Interviewer: A helical glutamate stands out in this site, met by three binder side chains at once. The target is a RelE/ParE family toxin from a gammaproteobacterial type II toxin-antitoxin system, and the binder is a nanobody.

Target: MAFTLSQQAEQDLIDIFITGAKQFGIAQAKRYHLQFKNTFEFLAAHPQAAPLRTEIEPPVRIHPTGSHLVIYQQMVDSSIFIIRICHSHEDWLSKGF

Starting nanobody: EVQLQASGGGFVQPGGSLRLSCAASGSLDDLPAVGWFRQAPGKEREFVSAIVYLVEERSYYADSVKGRFTISRDNSKNTVYLQMNSLRAEDTATYYCAPYQRGKPVKEYDYWGQGTQVTVSS

Computed backbone of the complex, before any changes:
């Protein structure tokens, strides 16, 4: 099973890394980044691990990692597409996808 | 804090090639991405190319350089390269490398090391 990041999700990861490195140091930023990689691999192996949120338009699946939420969909080829990675205290619904 | 230093500029004829180097003071793995930017006299700085390597390695290019420039990374040397082929007079500029954030407007970058001059002229 494979995963792909949207351009915005890639940018979200870059921003998270840079912020984490400034606040907590490079070693902690690398450890946190590894958590995201592990989450993506887990979701690729279990695309329906998070329930489909049909109350959201378009419907998405949401899985937590640390203080962030990984927002994704399962594609028709059974791979996953990582749409956004948002802070859990952020009003990401109002931002759209 | 990882510092980046651009080098490898020079004087070259149109159609020629140069390879620029962006050497990191520490490990490239301490940065999620590296970008190349350039500024011609009297013009604003503009994006040229970037390499992002957090999850998968992806390369990005400005439309004006696609097909002519290639960005690459040599992690064993802590260096990012910009191979510039089929150079044109319009490529004349000071070239800079910096930590890259995709989607960030060039004017919002707050660190610029010393650049390296590329001059393409007959």
């Amino acid at each position: 099973m494979a995963f792909t990041l949207s351009q915005q999700a890639e940018q979200d990861l870059i921003d998270i890394f840079i912020t984490g490195a400034k606040q907590f140091g490079i070693a902690q930023a690398k450890r946190y980044h590894l958590q995201f990689k592990n989450t993506f691999e887990f979701l690729a192996a279990h695309p329906q691990a998070a329930p489909l949120r049909t109350e959201i338009e378009p419907p998405v699946r949401i899985h937590p990692t640390g203080s962030h939420l990984v927002i994704y969909q399962q594609m028709v080829d059974s791979s996953i597409f990582i749409i956004r990675i948002c802070h859990s205290h952020e009003d990401w619904l109002s931002k759209g996808f | 804090e990882v510092q980046l230093q651009a080098s490898g500029g020079g004087f070259v004829q149109p159609g020629g090639s140069l390879r620029l180097s962006c050497a990191a003071s520490g490990s490239l793995d301490d940065l999620p991405a590296v970008g190349w930017f350039r500024q011609a006299p009297g013009k604003e700085r503009e994006f040229v190319s970037a390499i992002v390597y957090l999850v998968e390695e992806r390369s990005y290019y400005a439309d004006s350089v696609k097909g002519r420039f290639t960005i690459s990374r040599d992690n064993s040397k802590n260096t990012v390269y910009l191979q510039m082929n089929s150079l044109r007079a319009e490529d004349t500029a000071t070239y800079y490398c910096a930590p890259y954030q995709r989607g960030k407007p060039v004017k919002e970058y707050d660190y610029w090391g010393q650049g390296t001059q590329v001059t393409v002229s007959s």

Designer: That is the target's Glu10, contacted by the nanobody's Val52, Arg58 and Tyr60, numbering sequentially along each chain. All structures here are computed models, and the binding outcomes are predictions, not measurements.

Interviewer: Mutated residues are always the nanobody's, and their contact partners the target's. In CDR2, Leu54 lies against Leu13, Ile14, Phe17 and His33, with a backbone hydrogen bond to His33. What does Leu54 to Ile do?

Designer: It is predicted to boost binding, making this design the current lead. Ile54 keeps those contacts, and the nanobody's Arg102 gains packing against Gln11. Branching nearer the backbone may suit this largely hydrophobic patch.

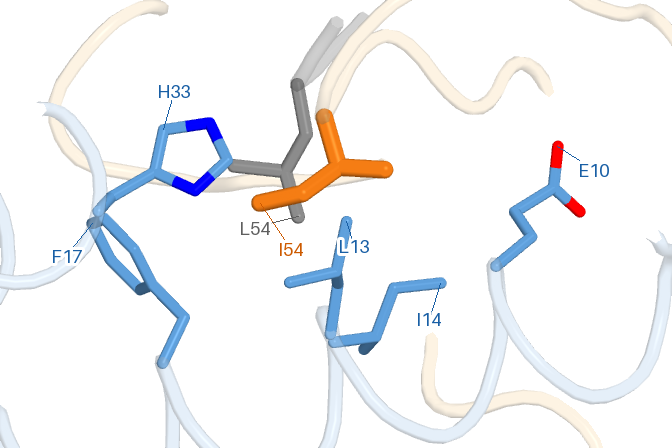
Leu54 to Ile, with the old side chain gray, the new one orange, and target residues including Leu13, Phe17 and His33 blue. Here and below, any dashes link polar atoms that lie close in one sampled model; the text counts only contacts that most of the models share.

Interviewer: What about Val52 to Asn, Ile54 to Ala and Glu56 to Phe together? Val52 touches Glu10 and Ile14, Ile54 covers that patch, and Glu56 grazes Thr4.

Designer: They are predicted to diminish binding sharply. No reliable complex emerges. Losing hydrophobic surface at 52 and 54 is a plausible cause, though the effects cannot be separated.

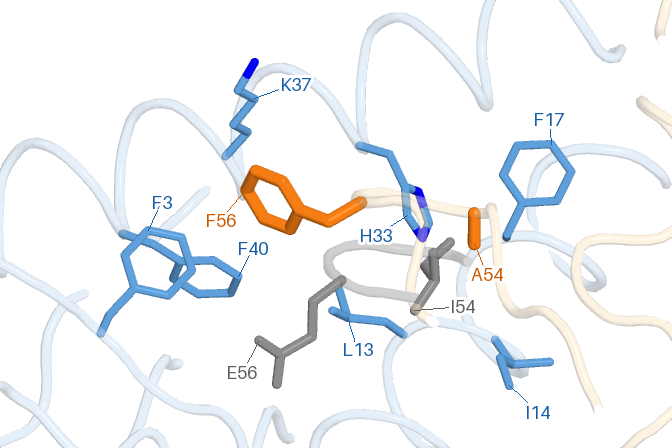
Ile54 to Ala and Glu56 to Phe near target Phe3, Leu13 and Phe17.

Interviewer: In CDR3, Arg102 lies along Gln7 and Gln11, hydrogen-bonds to Gln7 and forms a salt bridge with Glu10. Arg102 to Leu?

Designer: Predicted binding diminishes greatly. Only its backbone hydrogen bond to Gln11 survives, and Val52 loses Ile14. Leucine probably offers this polar surface too little.

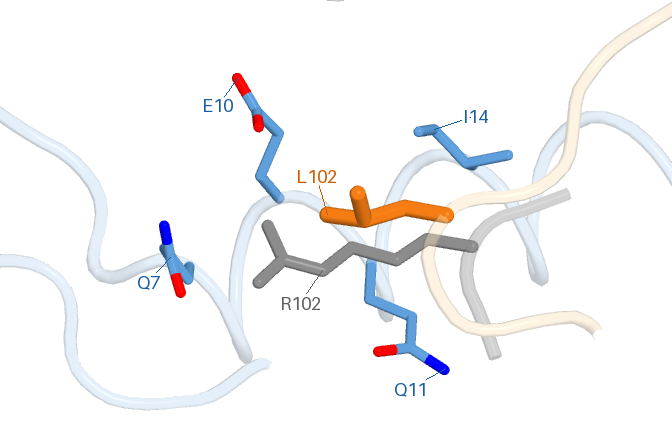
Arg102 to Leu beside target Gln7, Glu10 and Gln11.

Interviewer: And Val52 to Phe, where valine meets Glu10 and Ile14?

Designer: That is predicted to diminish binding severely. The nanobody has no dependable placement, perhaps because the ring is too bulky to fit against the helix.

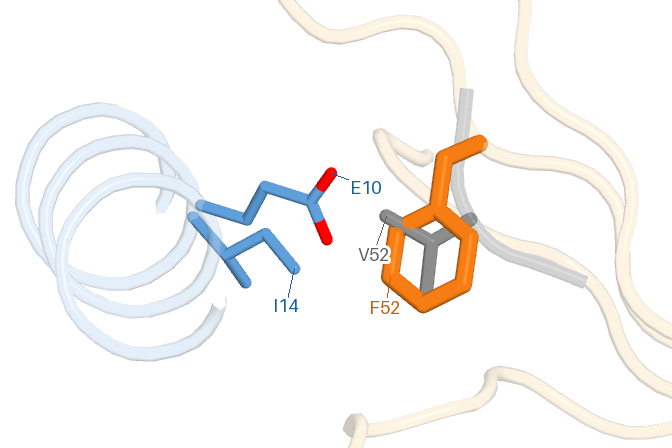
Val52 to Phe beside target Glu10 and Ile14.

Interviewer: Asp30 in CDR1 rests on Ile26 and forms a salt bridge with the target's Lys30. How does Asp30 to Tyr fare?

Designer: Binding is predicted to diminish steeply. The pose is uncertain, but tyrosine adds bulk and removes the charge that paired with lysine, and either could matter.

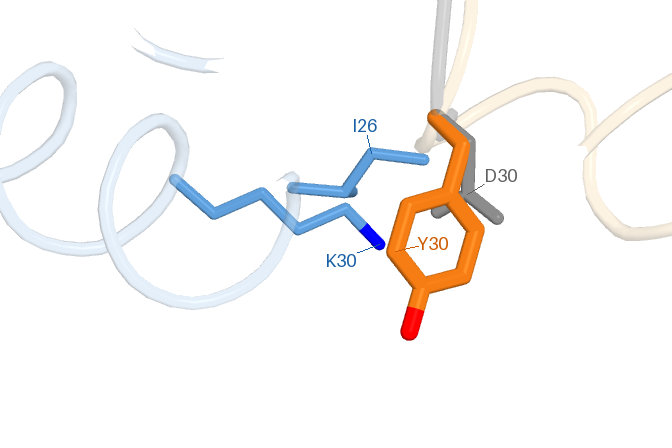
Asp30 to Tyr, laid onto the earlier design's pose, near target Ile26 and Lys30.

Interviewer: Take Asp29 to Glu, Val52 to Arg and Arg58 to Ile. Asp29 brushes Phe17 and Lys30, Val52 meets Glu10 and Ile14, and Arg58 bonds to Glu10 and the backbone of Leu5.

Designer: The combination is predicted to diminish binding greatly, leaving no convincing arrangement. Crowding at 52 and removal of the salt bridge at 58 may both contribute.

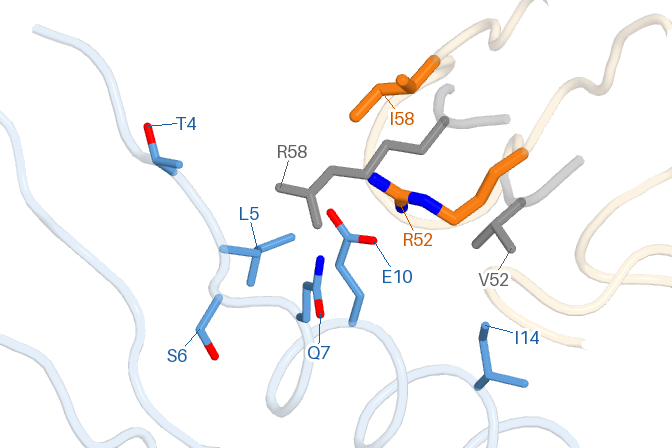
Val52 to Arg and Arg58 to Ile near target Leu5, Glu10 and Ile14.

Interviewer: What of Val52 to Gly, at that same contact with Glu10 and Ile14?

Designer: Modelled binding diminishes sharply, with no settled pose. Glycine presumably leaves a gap and makes the backbone more flexible.

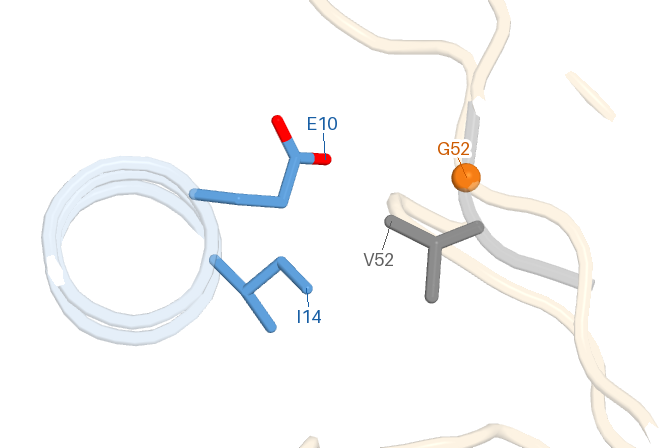
Val52 to Gly beside target Glu10 and Ile14.

Interviewer: And Arg102 to Phe, where arginine engages Gln7, Glu10 and Gln11?

Designer: It is predicted to diminish binding by a wide margin. The ring touches all three, and CDR2 gains contacts at 55 and 56, but Val52 loses both partners and the nanobody's Pro32 loses Ile18. As with leucine, nonpolar surface seems no substitute for polar side-chain bonds.

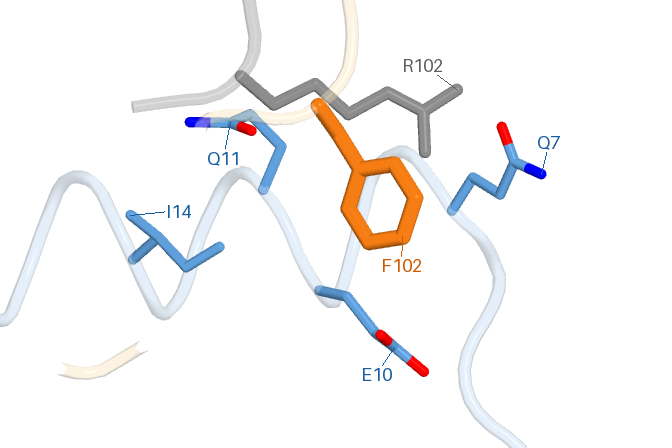
Arg102 to Phe beside target Gln7, Glu10 and Gln11.

Interviewer: Gly103 in CDR3 only skims Gln11. What happens with Gly103 to Tyr?

Designer: Predicted binding is essentially unchanged, so the current lead keeps glycine. Tyrosine lies against Gln8 and Gln11, and the nanobody's Gln101 hydrogen-bonds to Asp15, but Arg102 loses its packing against Gln11. These changes may cancel.

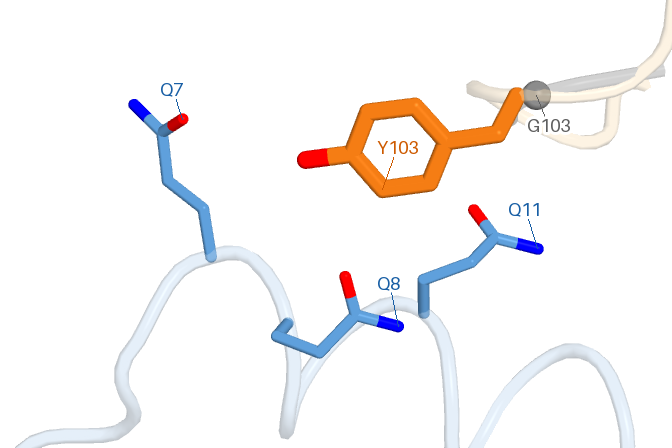
Gly103 to Tyr beside target Gln7, Gln8 and Gln11.

Interviewer: Consider Val55 to Ile, Glu56 to Ile and Arg102 to His. Val55 touches Phe3 and Leu5, Glu56 grazes Thr4, and Arg102 engages Gln7, Glu10 and Gln11.

Designer: Together they are predicted to boost binding, and all three join the current lead. Ile55 reaches Phe3, Leu13, Phe36, Lys37 and Phe40, while Ile56 lines the strand from Phe3 to Leu5. His102 hydrogen-bonds to Glu10 and retains Gln11. Broader hydrophobic packing may outweigh losses such as Ile54's bond to His33, but no single mutation can be credited.

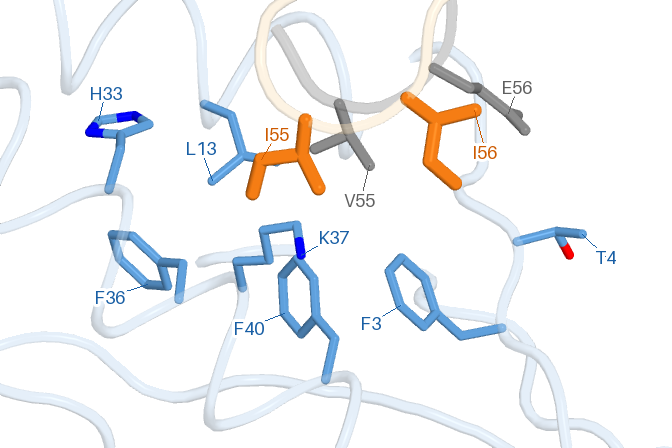
Val55 to Ile and Glu56 to Ile near target Phe3, Thr4, Phe36 and Phe40.

Interviewer: How about Asp30 to Glu, Ile55 to Leu and Ile56 to Leu? Asp30 pairs with Lys30, and the isoleucines cover that aromatic cluster and strand.

Designer: Though conservative, they are predicted to diminish binding strongly. The salt bridge disappears, Leu55 loses Phe3 and Phe36, and Leu56 keeps only Phe3. Length and branching apparently matter even within a chemical class.

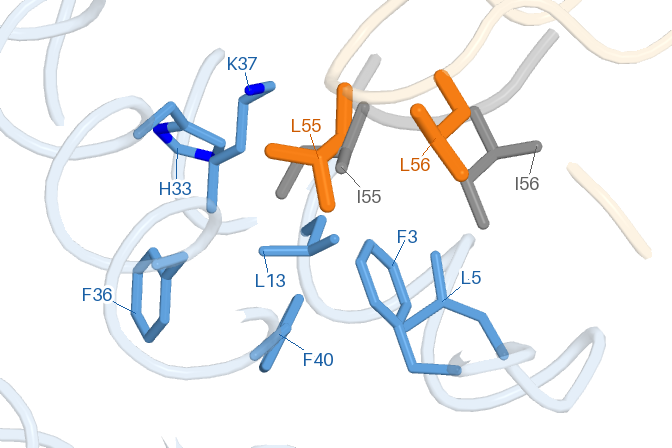
Ile55 to Leu and Ile56 to Leu near target Phe3, Leu5 and Phe36.

Interviewer: Now Ile55 to Val, Ile56 to Glu and Pro105 to Arg? The isoleucines hold the same cluster and strand, while Pro105 in CDR3 has no stable partner.

Designer: Expected binding diminishes greatly. Val55 reaches only Phe3 and Leu5, Glu56 hardly meets Phe3, and Arg105 finds no lasting contact. Lost CDR2 packing is the likely cause, though Arg105 could contribute.

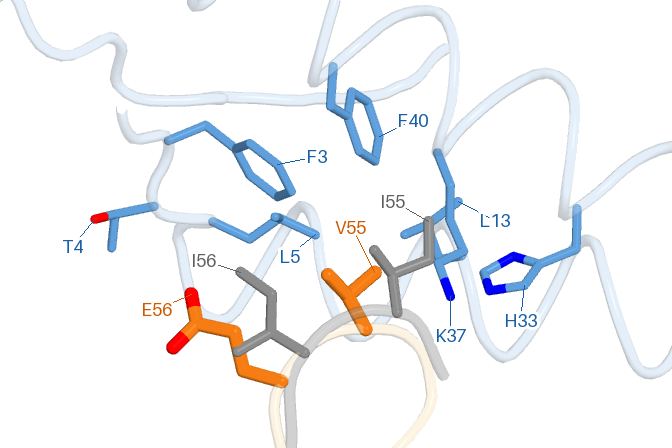
Ile55 to Val and Ile56 to Glu near target Phe3, Leu5 and Phe40.

Interviewer: Gln101 in CDR3 leans on Ile18. What does Gln101 to Met bring?

Designer: It is predicted to diminish binding. Methionine makes no persistent contact, suggesting that greater hydrophobicity alone does not hold this side chain against Ile18.

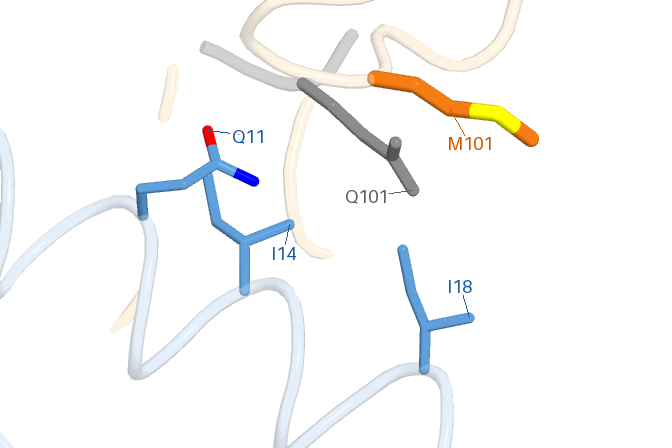
Gln101 to Met near target Gln11, Ile14 and Ile18.

Interviewer: And Val52 to Ile, against Glu10 and Ile14?

Designer: Predicted binding diminishes. Both partners remain, so the contacts do not explain it, though the extra carbon may strain a snug fit.

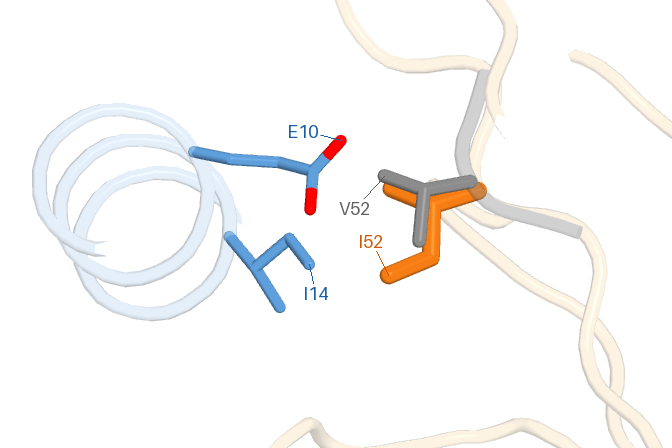
Val52 to Ile beside target Glu10 and Ile14.

Interviewer: In the current lead, Ile54 touches Leu13, Phe17 and His33. Ile54 to Asp?

Designer: That is predicted to diminish binding drastically. No trustworthy pose results, probably because burying a charge against leucine and phenylalanine is costly.

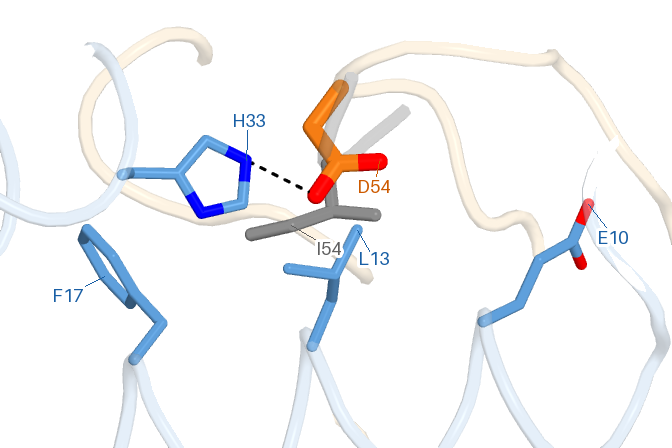
Ile54 to Asp near target Leu13, Phe17 and His33.

Interviewer: What about Ile54 to Met, among the same three neighbours?

Designer: Binding is predicted to diminish, though less than with aspartate. Met54 loses Leu13, and Ile55 trades Lys37 for His33. A flexible, unbranched chain may fill the space less well.

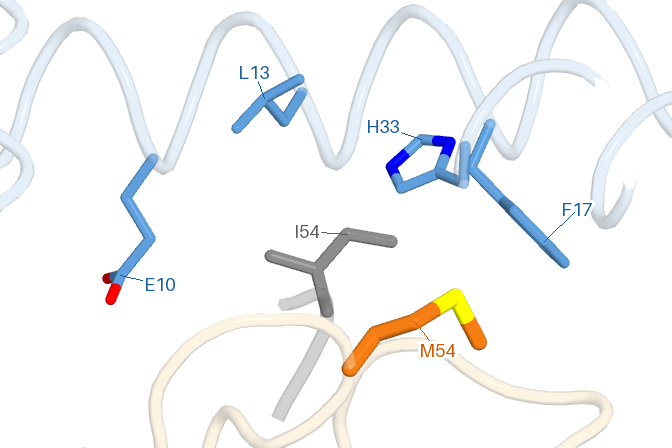
Ile54 to Met near target Leu13, Phe17 and His33.

Interviewer: Take Ile56 to Tyr, Arg58 to Tyr and His102 to Ser. Ile56 lines the strand, and the other two both bond to Glu10.

Designer: These are predicted to diminish binding sharply, and the complex is poorly defined. Replacing two partners of Glu10 at once is a possible reason, but Tyr56 cannot be excluded.

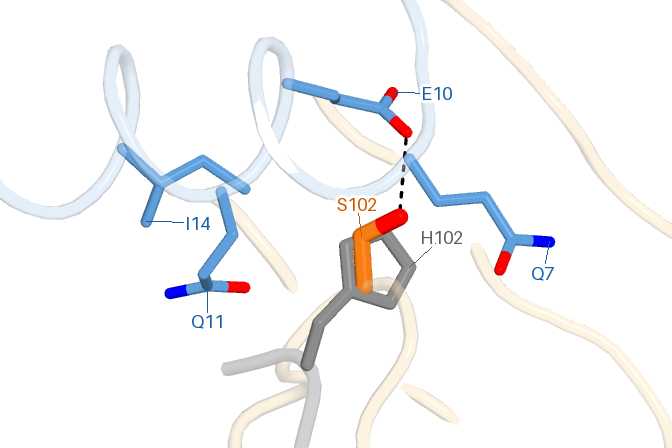
His102 to Ser near target Gln7, Glu10 and Gln11.

Interviewer: Gly103 has no regular contact in the current lead. What does Gly103 to Tyr do in this setting?

Designer: Here it is predicted to boost binding, and it is carried forward. Tyr103 lies against Gln7, Gln8 and Gln11 and hydrogen-bonds to the backbone of Gln8, while Gln101 gains a bond to Gln11. Since the same mutation is neutral beside Arg102, the shorter His102 may leave it more room, although CDR2 also differs.

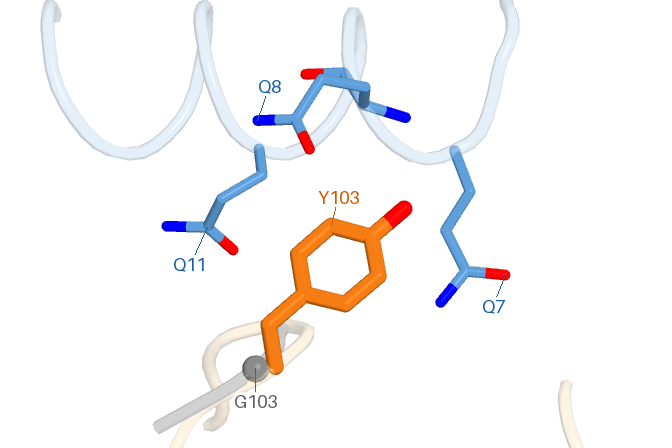
Gly103 to Tyr near target Gln7, Gln8 and Gln11.

Interviewer: And Asp29 to Gly, Ile55 to Ser and Arg58 to Phe? Asp29 brushes Phe17 and Lys30, Ile55 touches Phe3, His33, Lys37 and Phe40, and Arg58 bonds to Leu5 and Glu10.

Designer: They are predicted to diminish binding greatly, so the current lead stands. No credible placement remains, plausibly because a hydrophobic anchor and a salt bridge go together.

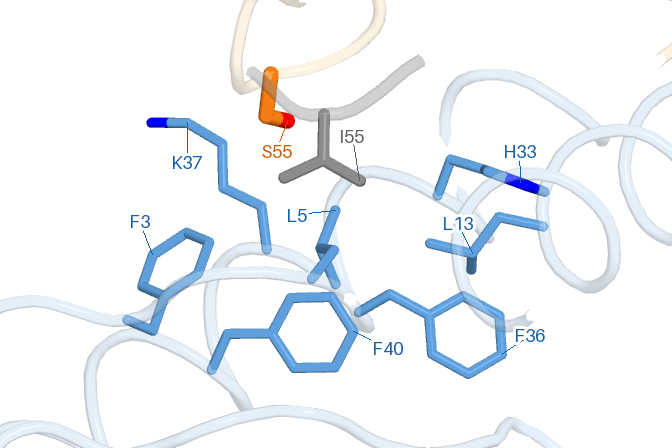
Ile55 to Ser, laid onto the earlier design's pose, near target Phe3, Lys37 and Phe40.

Interviewer: Which design is best overall?

Designer: The one combining Leu54 to Ile, Val55 to Ile, Glu56 to Ile, Arg102 to His and Gly103 to Tyr. It is predicted to bind far better than the start, with a confidently modelled interface.

Its sequence: EVQLQASGGGFVQPGGSLRLSCAASGSLDDLPAVGWFRQAPGKEREFVSAIVYIIIERSYYADSVKGRFTISRDNSKNTVYLQMNSLRAEDTATYYCAPYQHYKPVKEYDYWGQGTQVTVSS

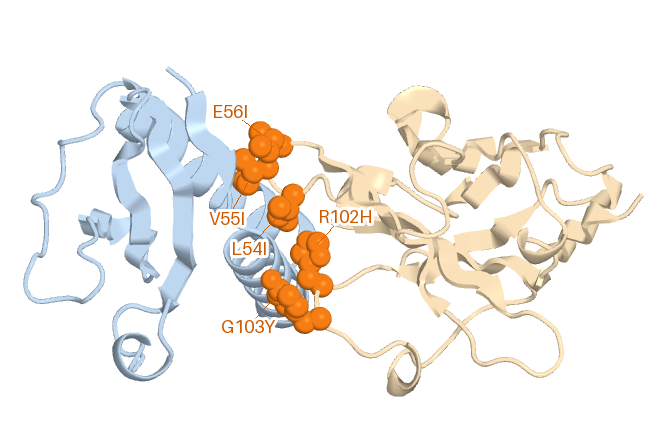
The whole final complex, with the target pale blue, the nanobody pale orange and the mutated side chains as orange spheres.

Interviewer: So what does this target want from a binder?

Designer: The predictions favor isoleucines at 54, 55 and 56, covering the target's hydrophobic surface around Phe3, Leu13, Phe17 and Phe40. They favor valine at 52, over both larger and smaller residues. Around the target's Glu10 they favor polar partners, namely Arg58, Tyr60 and His102, although Tyr60 is never varied and Arg58 never alone. At the edges they favor Asp30 facing the target's Lys30, Gln101 by Ile18 and, in the later background, Tyr103 against the helix's glutamines. They disfavor aspartate or methionine at 54, nonpolar replacements at 101 and 102, and designs that give up the salt bridges at 30 or 58.